Changing a Nanobody's Grip on a Helix of a HIT Family Protein

The surface we are concerned with is a helix near the end of the target's chain. It offers a mixed face: acidic glutamates, a lysine at one end, and between them small alanines and greasy leucines. The target is a HIT family protein, a family named for its histidine triad motif, and the chain shown may be one domain of it.

Target: MSFHLNERLAAGGFDFGTLGICRVLLKDNAVFPWFLLVPEVDAHITELHQLDSNDYTSVSFTIRQISNFVDSHFNPDKLNVAAIGNIVPQLHIHIVARSSSDPAWPGVVWGCPQKRNYNKEETLAIHEAYLQSLT

The binder was a nanobody, a single antibody domain that reaches its target mainly through three loops, CDR1, CDR2 and CDR3. Residues in both chains are numbered sequentially along the sequence shown.

Starting binder: QVQLVESGGGLVQAGGSLRLSCAASGYTSSINVMGWYRQAPGKERELVAGIGRSGIAIYYADSVKGRFTISRDNAKNTVYLQMNSLKPEDTAVYYCAAIVARAGLQRYWGQGTQVTVSS

Modelled complex:
Amino acid sequence: MSFHLNERLAAGGFDFGTLGICRVLLKDNAVFPWFLLVPEVDAHITELHQLDSNDYTSVSFTIRQISNFVDSHFNPDKLNVAAIGNIVPQLHIHIVARSSSDPAWPGVVWGCPQKRNYNKEETLAIHEAYLQSLT
Amino acid sequence: QVQLVESGGGLVQAGGSLRLSCAASGYTSSINVMGWYRQAPGKERELVAGIGRSGIAIYYADSVKGRFTISRDNAKNTVYLQMNSLKPEDTAVYYCAAIVARAGLQRYWGQGTQVTVSS
Repeated sequence: MSFHLNERLAAGGFDFGTLGICRVLLKDNAVFPWFLLVPEVDAHITELHQLDSNDYTSVSFTIRQISNFVDSHFNPDKLNVAAIGNIVPQLHIHIVARSSSDPAWPGVVWGCPQKRNYNKEETLAIHEAYLQSLT
Repeated sequence: QVQLVESGGGLVQAGGSLRLSCAASGYTSSINVMGWYRQAPGKERELVAGIGRSGIAIYYADSVKGRFTISRDNAKNTVYLQMNSLKPEDTAVYYCAAIVARAGLQRYWGQGTQVTVSS
């Protein structure tokens, strides 16, 4: 299997390692707690329906696992879960924590100008909380 | 309430090594991350290294990467900073910190331990 994480996805966030067949990234924007799941599959697979049955099941299970962590840790009003690859075609799934007070509500986070980079302490604390949720 | 006690600071020649220790006591079950900050005279306090309870989530500042190693012993509630290949610019007061992993960052600080690296 040849897998190479897209450079834009890598540069835009923090790598929390692999869960199931998915690389887990935290996108560097503290305004919206925002995870990316990147299935470690062949580059020609760019859509969820192209995954074979076992991989689809594994990815679906991982979406549930990450959603549970995000819900527990960030206490959002809603989660937004989407696969949107118009700029980066590599298959990746967004899991975004939403609050009725966030600056994009009730719209989508794509195109929202508000952004804040995480500081190192925030990233380290979220990473450790994520790891604890896996045990 | 968490209390942190640092030890291991001192005077060392450039190229030398020191090992800092920080023992945590009190309500330690809430600690998600422990780490080391340093502050040189006239400069801002900077995060040098941090380690999560798992021992897997680890951070190093670029200025110390490859020279410093952070580790922890959860049974002793103690974090260590092994400082190798020390340089005069590493001279600072080193502070142990404990970070609680709830909404917002809540930090507890030790008293600090002086590290002086002579040329």

Every structure here is a computed model, and the binding verdicts come from scores on those models, not from measurements. Whether any of these proteins really binds is unknown.

In the starting model, CDR1 and CDR2 covered the target's L124, E128 and L131, while CDR3 and the framework reached E121. Changes were tried in turn, each on the best design so far, which I'll call the incumbent.

The first mutant was A57L + A103G. A57, in CDR2, sat against the target's H127 and E128; A103, in CDR3, had no steady contact. Set against the incumbent, this mutant was predicted to be a weaker binder. L57 did reach more of the helix, adding L124 and L131, and G103 made a backbone hydrogen bond with H73, but the binder's Y37 lost its packing against E121. The larger leucine may have disturbed its surroundings, though the pair can't be separated. The starting design stayed the incumbent.

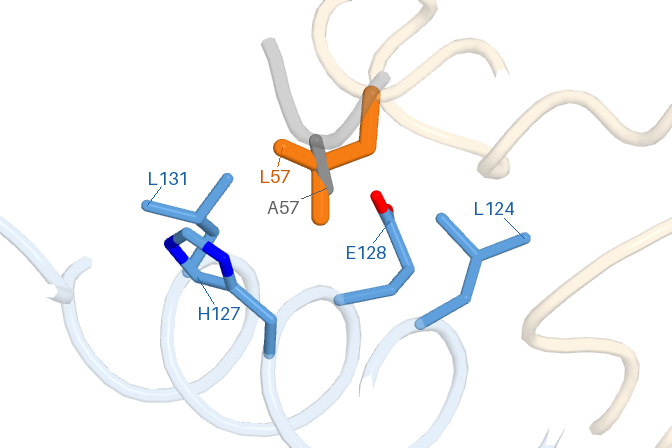
Close-up of A57L, with the old side chain in gray, the new one in orange, and target residues L124, H127, E128 and L131 in blue. In every panel, a dashed line is a polar contact in that particular model; some don't hold up in repeat predictions, and the text doesn't count them.

Next came G52H + I99R. G52, in CDR2, lightly contacted E128, and I99, in CDR3, lay against E121. Predicted affinity for the target, versus the incumbent, was much lower. The model found no placement it could trust, so there are no new contacts to read. An arginine near a glutamate sounds attractive, yet it didn't rescue the pair; histidine's bulk in place of a glycine is one plausible reason. The incumbent was unchanged.

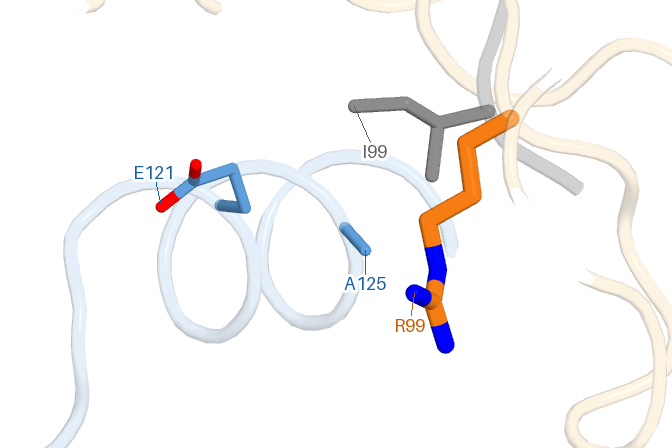
Close-up of I99R, laid onto the earlier design's pose, with target residues E121 and A125.

The third mutant, N32Q + V33R, altered neighbours in CDR1. N32 rested on E128, and V33 on L124. Bearing these changes, the binder was predicted to bind the target much less strongly. Again the pose was not reliable. Placing a charged arginine where valine had met a leucine probably cost something, but the glutamine may have contributed too. The starting design remained in place.

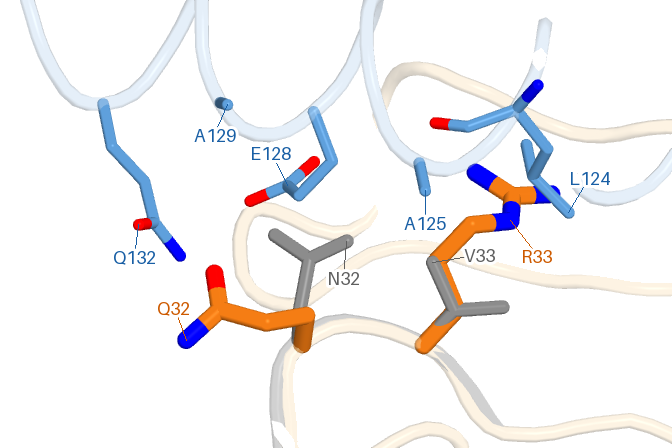
Close-up of V33R and N32Q, laid onto the earlier design's pose, with target residues L124, A125, E128, A129 and Q132.

Then two CDR3 positions changed together: I99L + A101L. I99 packed against E121, while A101 had no steady contact. The predicted effect on binding, relative to the incumbent, was to improve it. L99 kept its place against E121, and L101 came lightly near H73, A125 and A129. The added greasy surface beside those alanines may have helped, but the two changes were never split. This double mutant became the new incumbent.

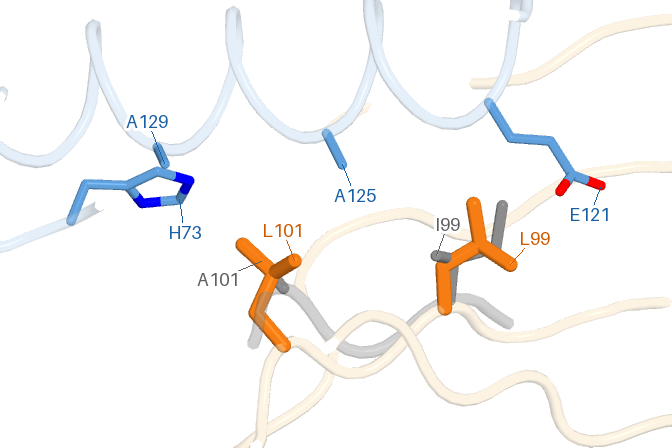
Close-up of A101L and I99L, with target residues H73, E121, A125 and A129.

On that background, N32Q was tried alone. N32 now touched both A125 and E128. Following the change, the modelled complex showed badly impaired binding. Q32 made only loose contact with E128 and A129. The longer polar chain seems to have been a poor match for a spot lined partly by alanine. The incumbent kept asparagine here.

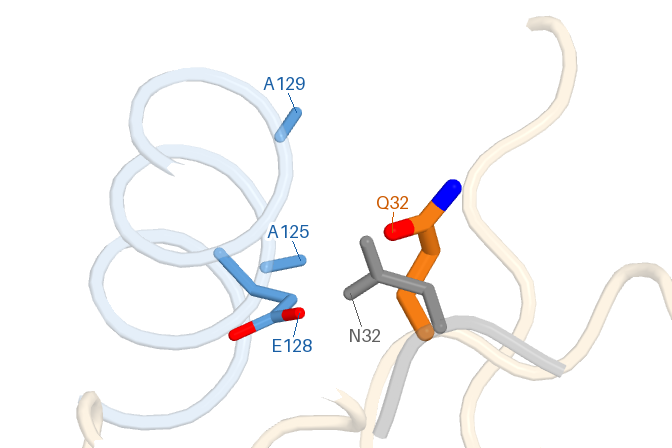
Close-up of N32Q, with target residues A125, E128 and A129.

I51F followed, in CDR2. I51 made only slight contact with L124. The I51F mutant, set against the incumbent, was predicted to be a much weaker binder. F51 had no steady target contact at all, and its neighbours moved: N32 lost E128, and A57 lost both H127 and E128. New contacts from V33, L101 and L105 didn't make up for that in the prediction. The bulkier aromatic ring probably pushed the nearby loops out of place. The incumbent stood.

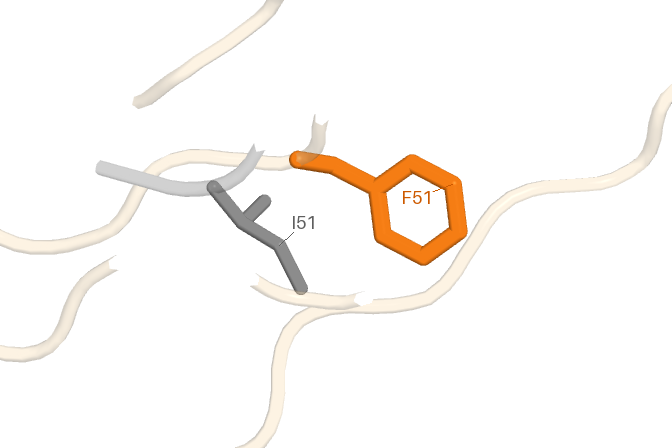
Close-up of I51F, where no target residue is close enough to be drawn.

The next mutant was S54N. S54, also in CDR2, hydrogen-bonded to E128 through both its backbone and its side chain. Predicted affinity, compared with the incumbent's, was much lower. No dependable pose emerged. Asparagine can also hydrogen-bond, so polarity alone isn't the issue; its larger size may be. S54 was retained.

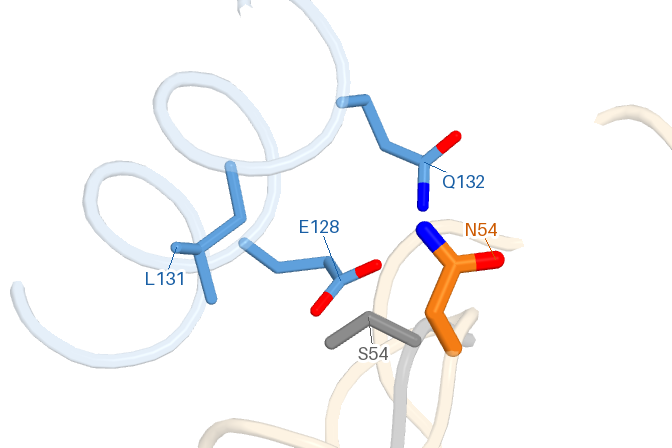
Close-up of S54N, laid onto the earlier design's pose, with target residues E128, L131 and Q132.

Y59Q + A103G came next. Y59, at the end of CDR2, packed against K120; A103 still had no steady contact. Bearing both changes, the binder was predicted to bind the target more strongly. Q59 kept K120 and added L124, while G103 still touched nothing steadily. The binder's D62 gained a salt bridge with K120, though N32 lost A125 and Y37 lost its packing on E121. Perhaps the smaller, uncharged glutamine left room for that opposite-charge pairing. The credit belongs to the pair, which was carried forward as the new incumbent.

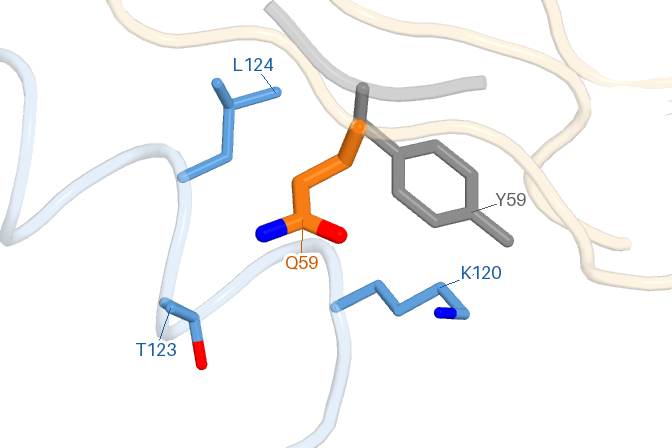
Close-up of Y59Q, with target residues K120, T123 and L124.

Back at position 54, the mutant was S54T + L99I. S54 held its hydrogen bonds to E128, and L99 lay against E121. The predicted effect on binding, relative to the incumbent, was to reduce it sharply. Yet T54 kept both hydrogen bonds and added packing on E128, and I99 still met E121. Only L101's contact with H73 disappeared. The contacts don't explain so large a drop, and we can't say which change caused it. The incumbent held.

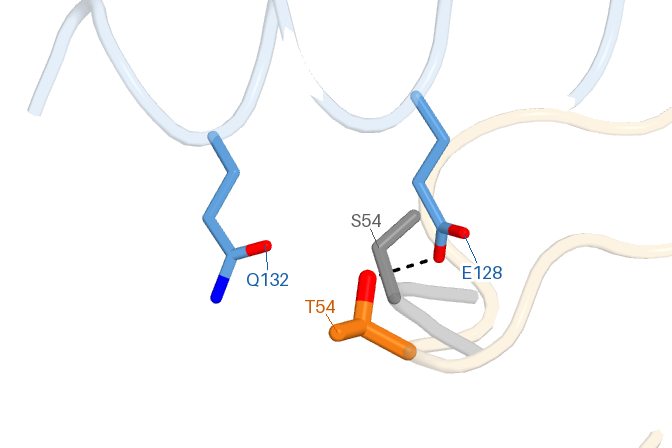
Close-up of S54T, with the old binder laid onto the new pose and target residues E128 and Q132.

G52S then tested the CDR2 glycine by itself. G52 sat lightly against L124 and E128. Following this change, the modelled complex showed severely impaired binding, with no trustworthy placement. Serine is small, but it is still larger than glycine, so there may simply be no spare room here. Glycine stayed.

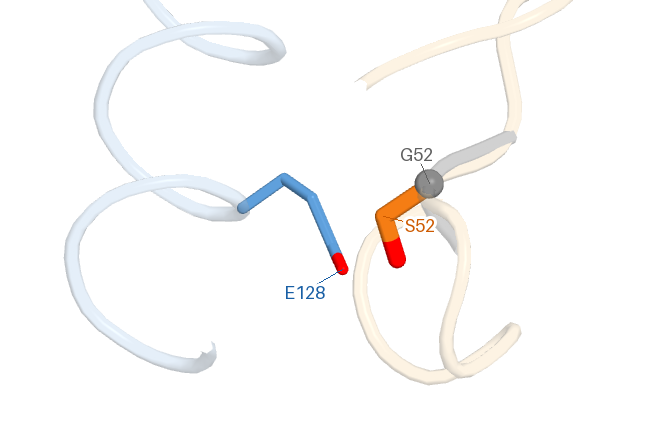
Close-up of G52S, laid onto the earlier design's pose, with target residue E128.

The next mutant was N32L. N32, in CDR1, was by now resting on E128 alone. The N32L mutant, set against the incumbent, was predicted to be a stronger binder. L32 packed against A125, E128 and A129, although L101 lost H73. A greasy side chain likely suits the two alanines better than a polar one. As a single change, it earns the credit itself, and it joined the incumbent.

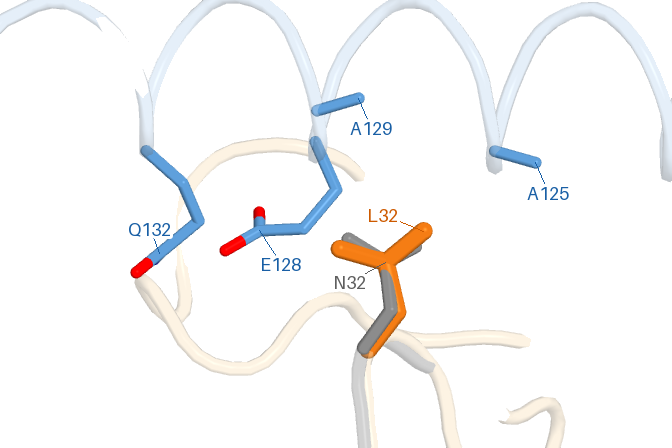
Close-up of N32L, with target residues A125, E128, A129 and Q132.

L32N + L99I put two earlier residues back. L32 covered A125, E128 and A129; L99 lay against E121. Predicted affinity, versus the incumbent, was much lower. N32 only grazed A125 and E128, while I99 kept E121. Lost greasy contact at position 32 is a likely part of the story, but isoleucine's share is unknown. Both leucines remained in the incumbent.

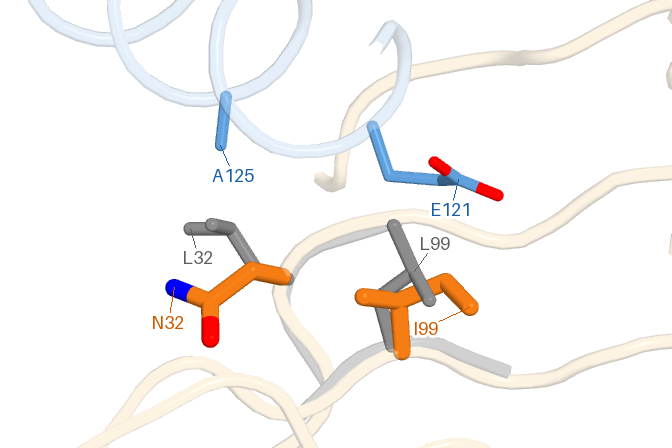
Close-up of L32N and L99I, with the old binder laid onto the new pose and target residues E121 and A125.

G52N + S54D changed two CDR2 residues, the glycine lightly touching L124 and E128 and the serine hydrogen-bonded to E128. With both in place, the binder was predicted to bind the target far less strongly, and its pose couldn't be trusted. An aspartate facing a glutamate invites repulsion between like charges, though N52 could have done harm as well. The incumbent was untouched.

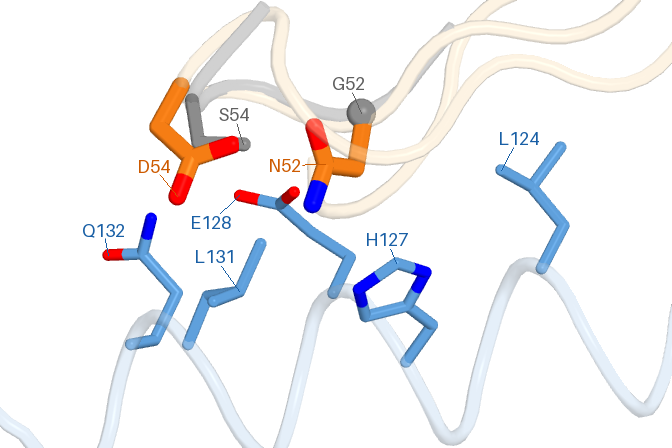
Close-up of S54D and G52N, laid onto the earlier design's pose, with target residues L124, H127, E128, L131 and Q132.

G50L + G52A worked on the same loop. G50 made slight contact with L124, and G52 with L124 and E128. The predicted effect, relative to the incumbent, was a large loss of binding, again without a reliable pose. Added bulk at two glycines is the simplest suspect, but the mutant doesn't tell us which mattered more. Both glycines were kept.

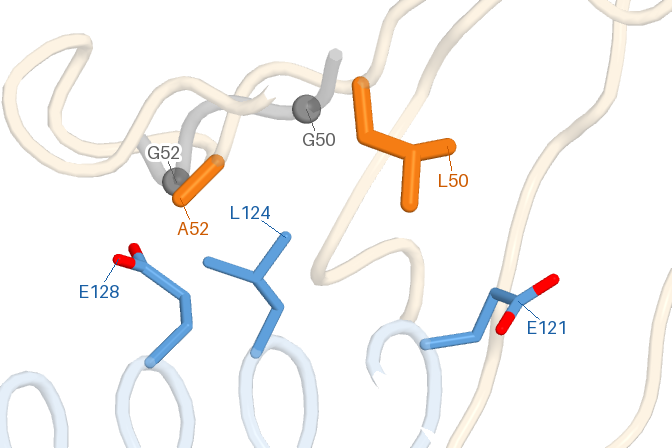
Close-up of G50L and G52A, with target residues E121, L124 and E128.

L32N + A57G paired CDR1 with CDR2. L32 lay across A125, E128 and A129, and A57 against H127 and E128. Following these changes, the modelled complex showed badly impaired binding. The whole pose shifted: N32 kept only A125, G57 made a backbone hydrogen bond to E128, Y37 hydrogen-bonded to N119, and I56 lost L131. Losing two nonpolar side chains probably loosened the fit, with no way to divide the blame. The incumbent was not replaced.

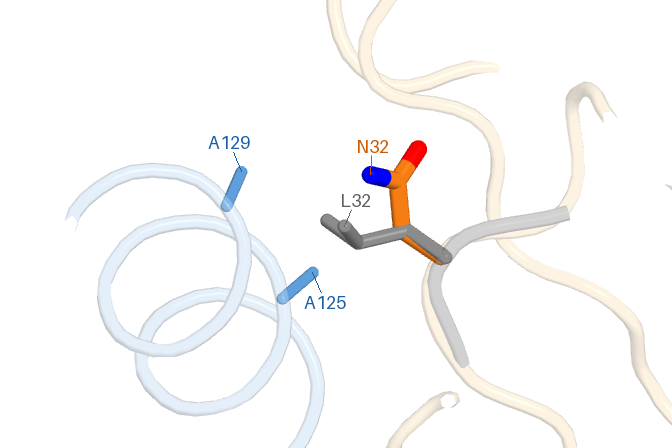
Close-up of L32N, with the old binder laid onto the new pose and target residues A125 and A129.

That leaves the N32L mutant as the best overall, carrying I99L, A101L, Y59Q and A103G as well. It is predicted to bind far more strongly than the starting design, and its modelled interface is confident.

Final binder: QVQLVESGGGLVQAGGSLRLSCAASGYTSSILVMGWYRQAPGKERELVAGIGRSGIAIQYADSVKGRFTISRDNAKNTVYLQMNSLKPEDTAVYYCAALVLRGGLQRYWGQGTQVTVSS

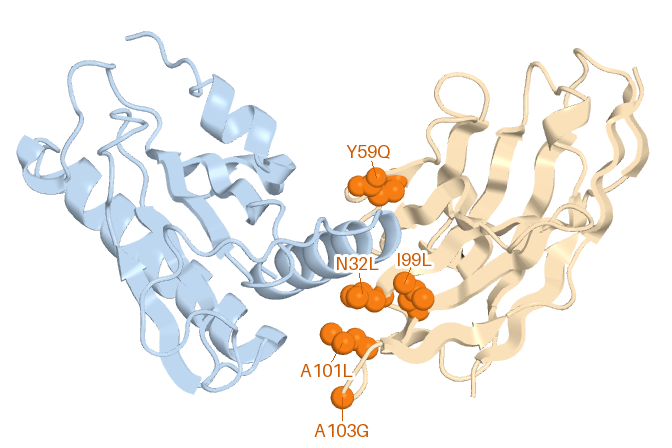
The whole final complex, with the target in pale blue, the binder in pale orange, and the side chains that differ from the start as orange spheres.

So what does this target want from a binder? The predictions favor a greasy side chain at position 32, against A125 and A129: leucine did better than asparagine, and glutamine did worse than asparagine. V33 and I56 add nonpolar contact with L124 and L131. At position 54 they favor serine, hydrogen-bonded to E128; asparagine alone failed, while threonine and aspartate failed only in company. Position 52 should stay glycine, since even serine was costly, and G50 is best left alone until it is tested singly. I51 should not become phenylalanine. A57 looks best as a small alanine, although its replacements always came with other changes. Around K120, glutamine at 59 with D62 nearby looks favorable, and R107 offers E121 an opposite charge. Leucine at 99 fits the results but was never isolated, nor were the changes at 101 and 103. Above all, avoid bulk in the tight CDR2 loop and negative charge facing E128.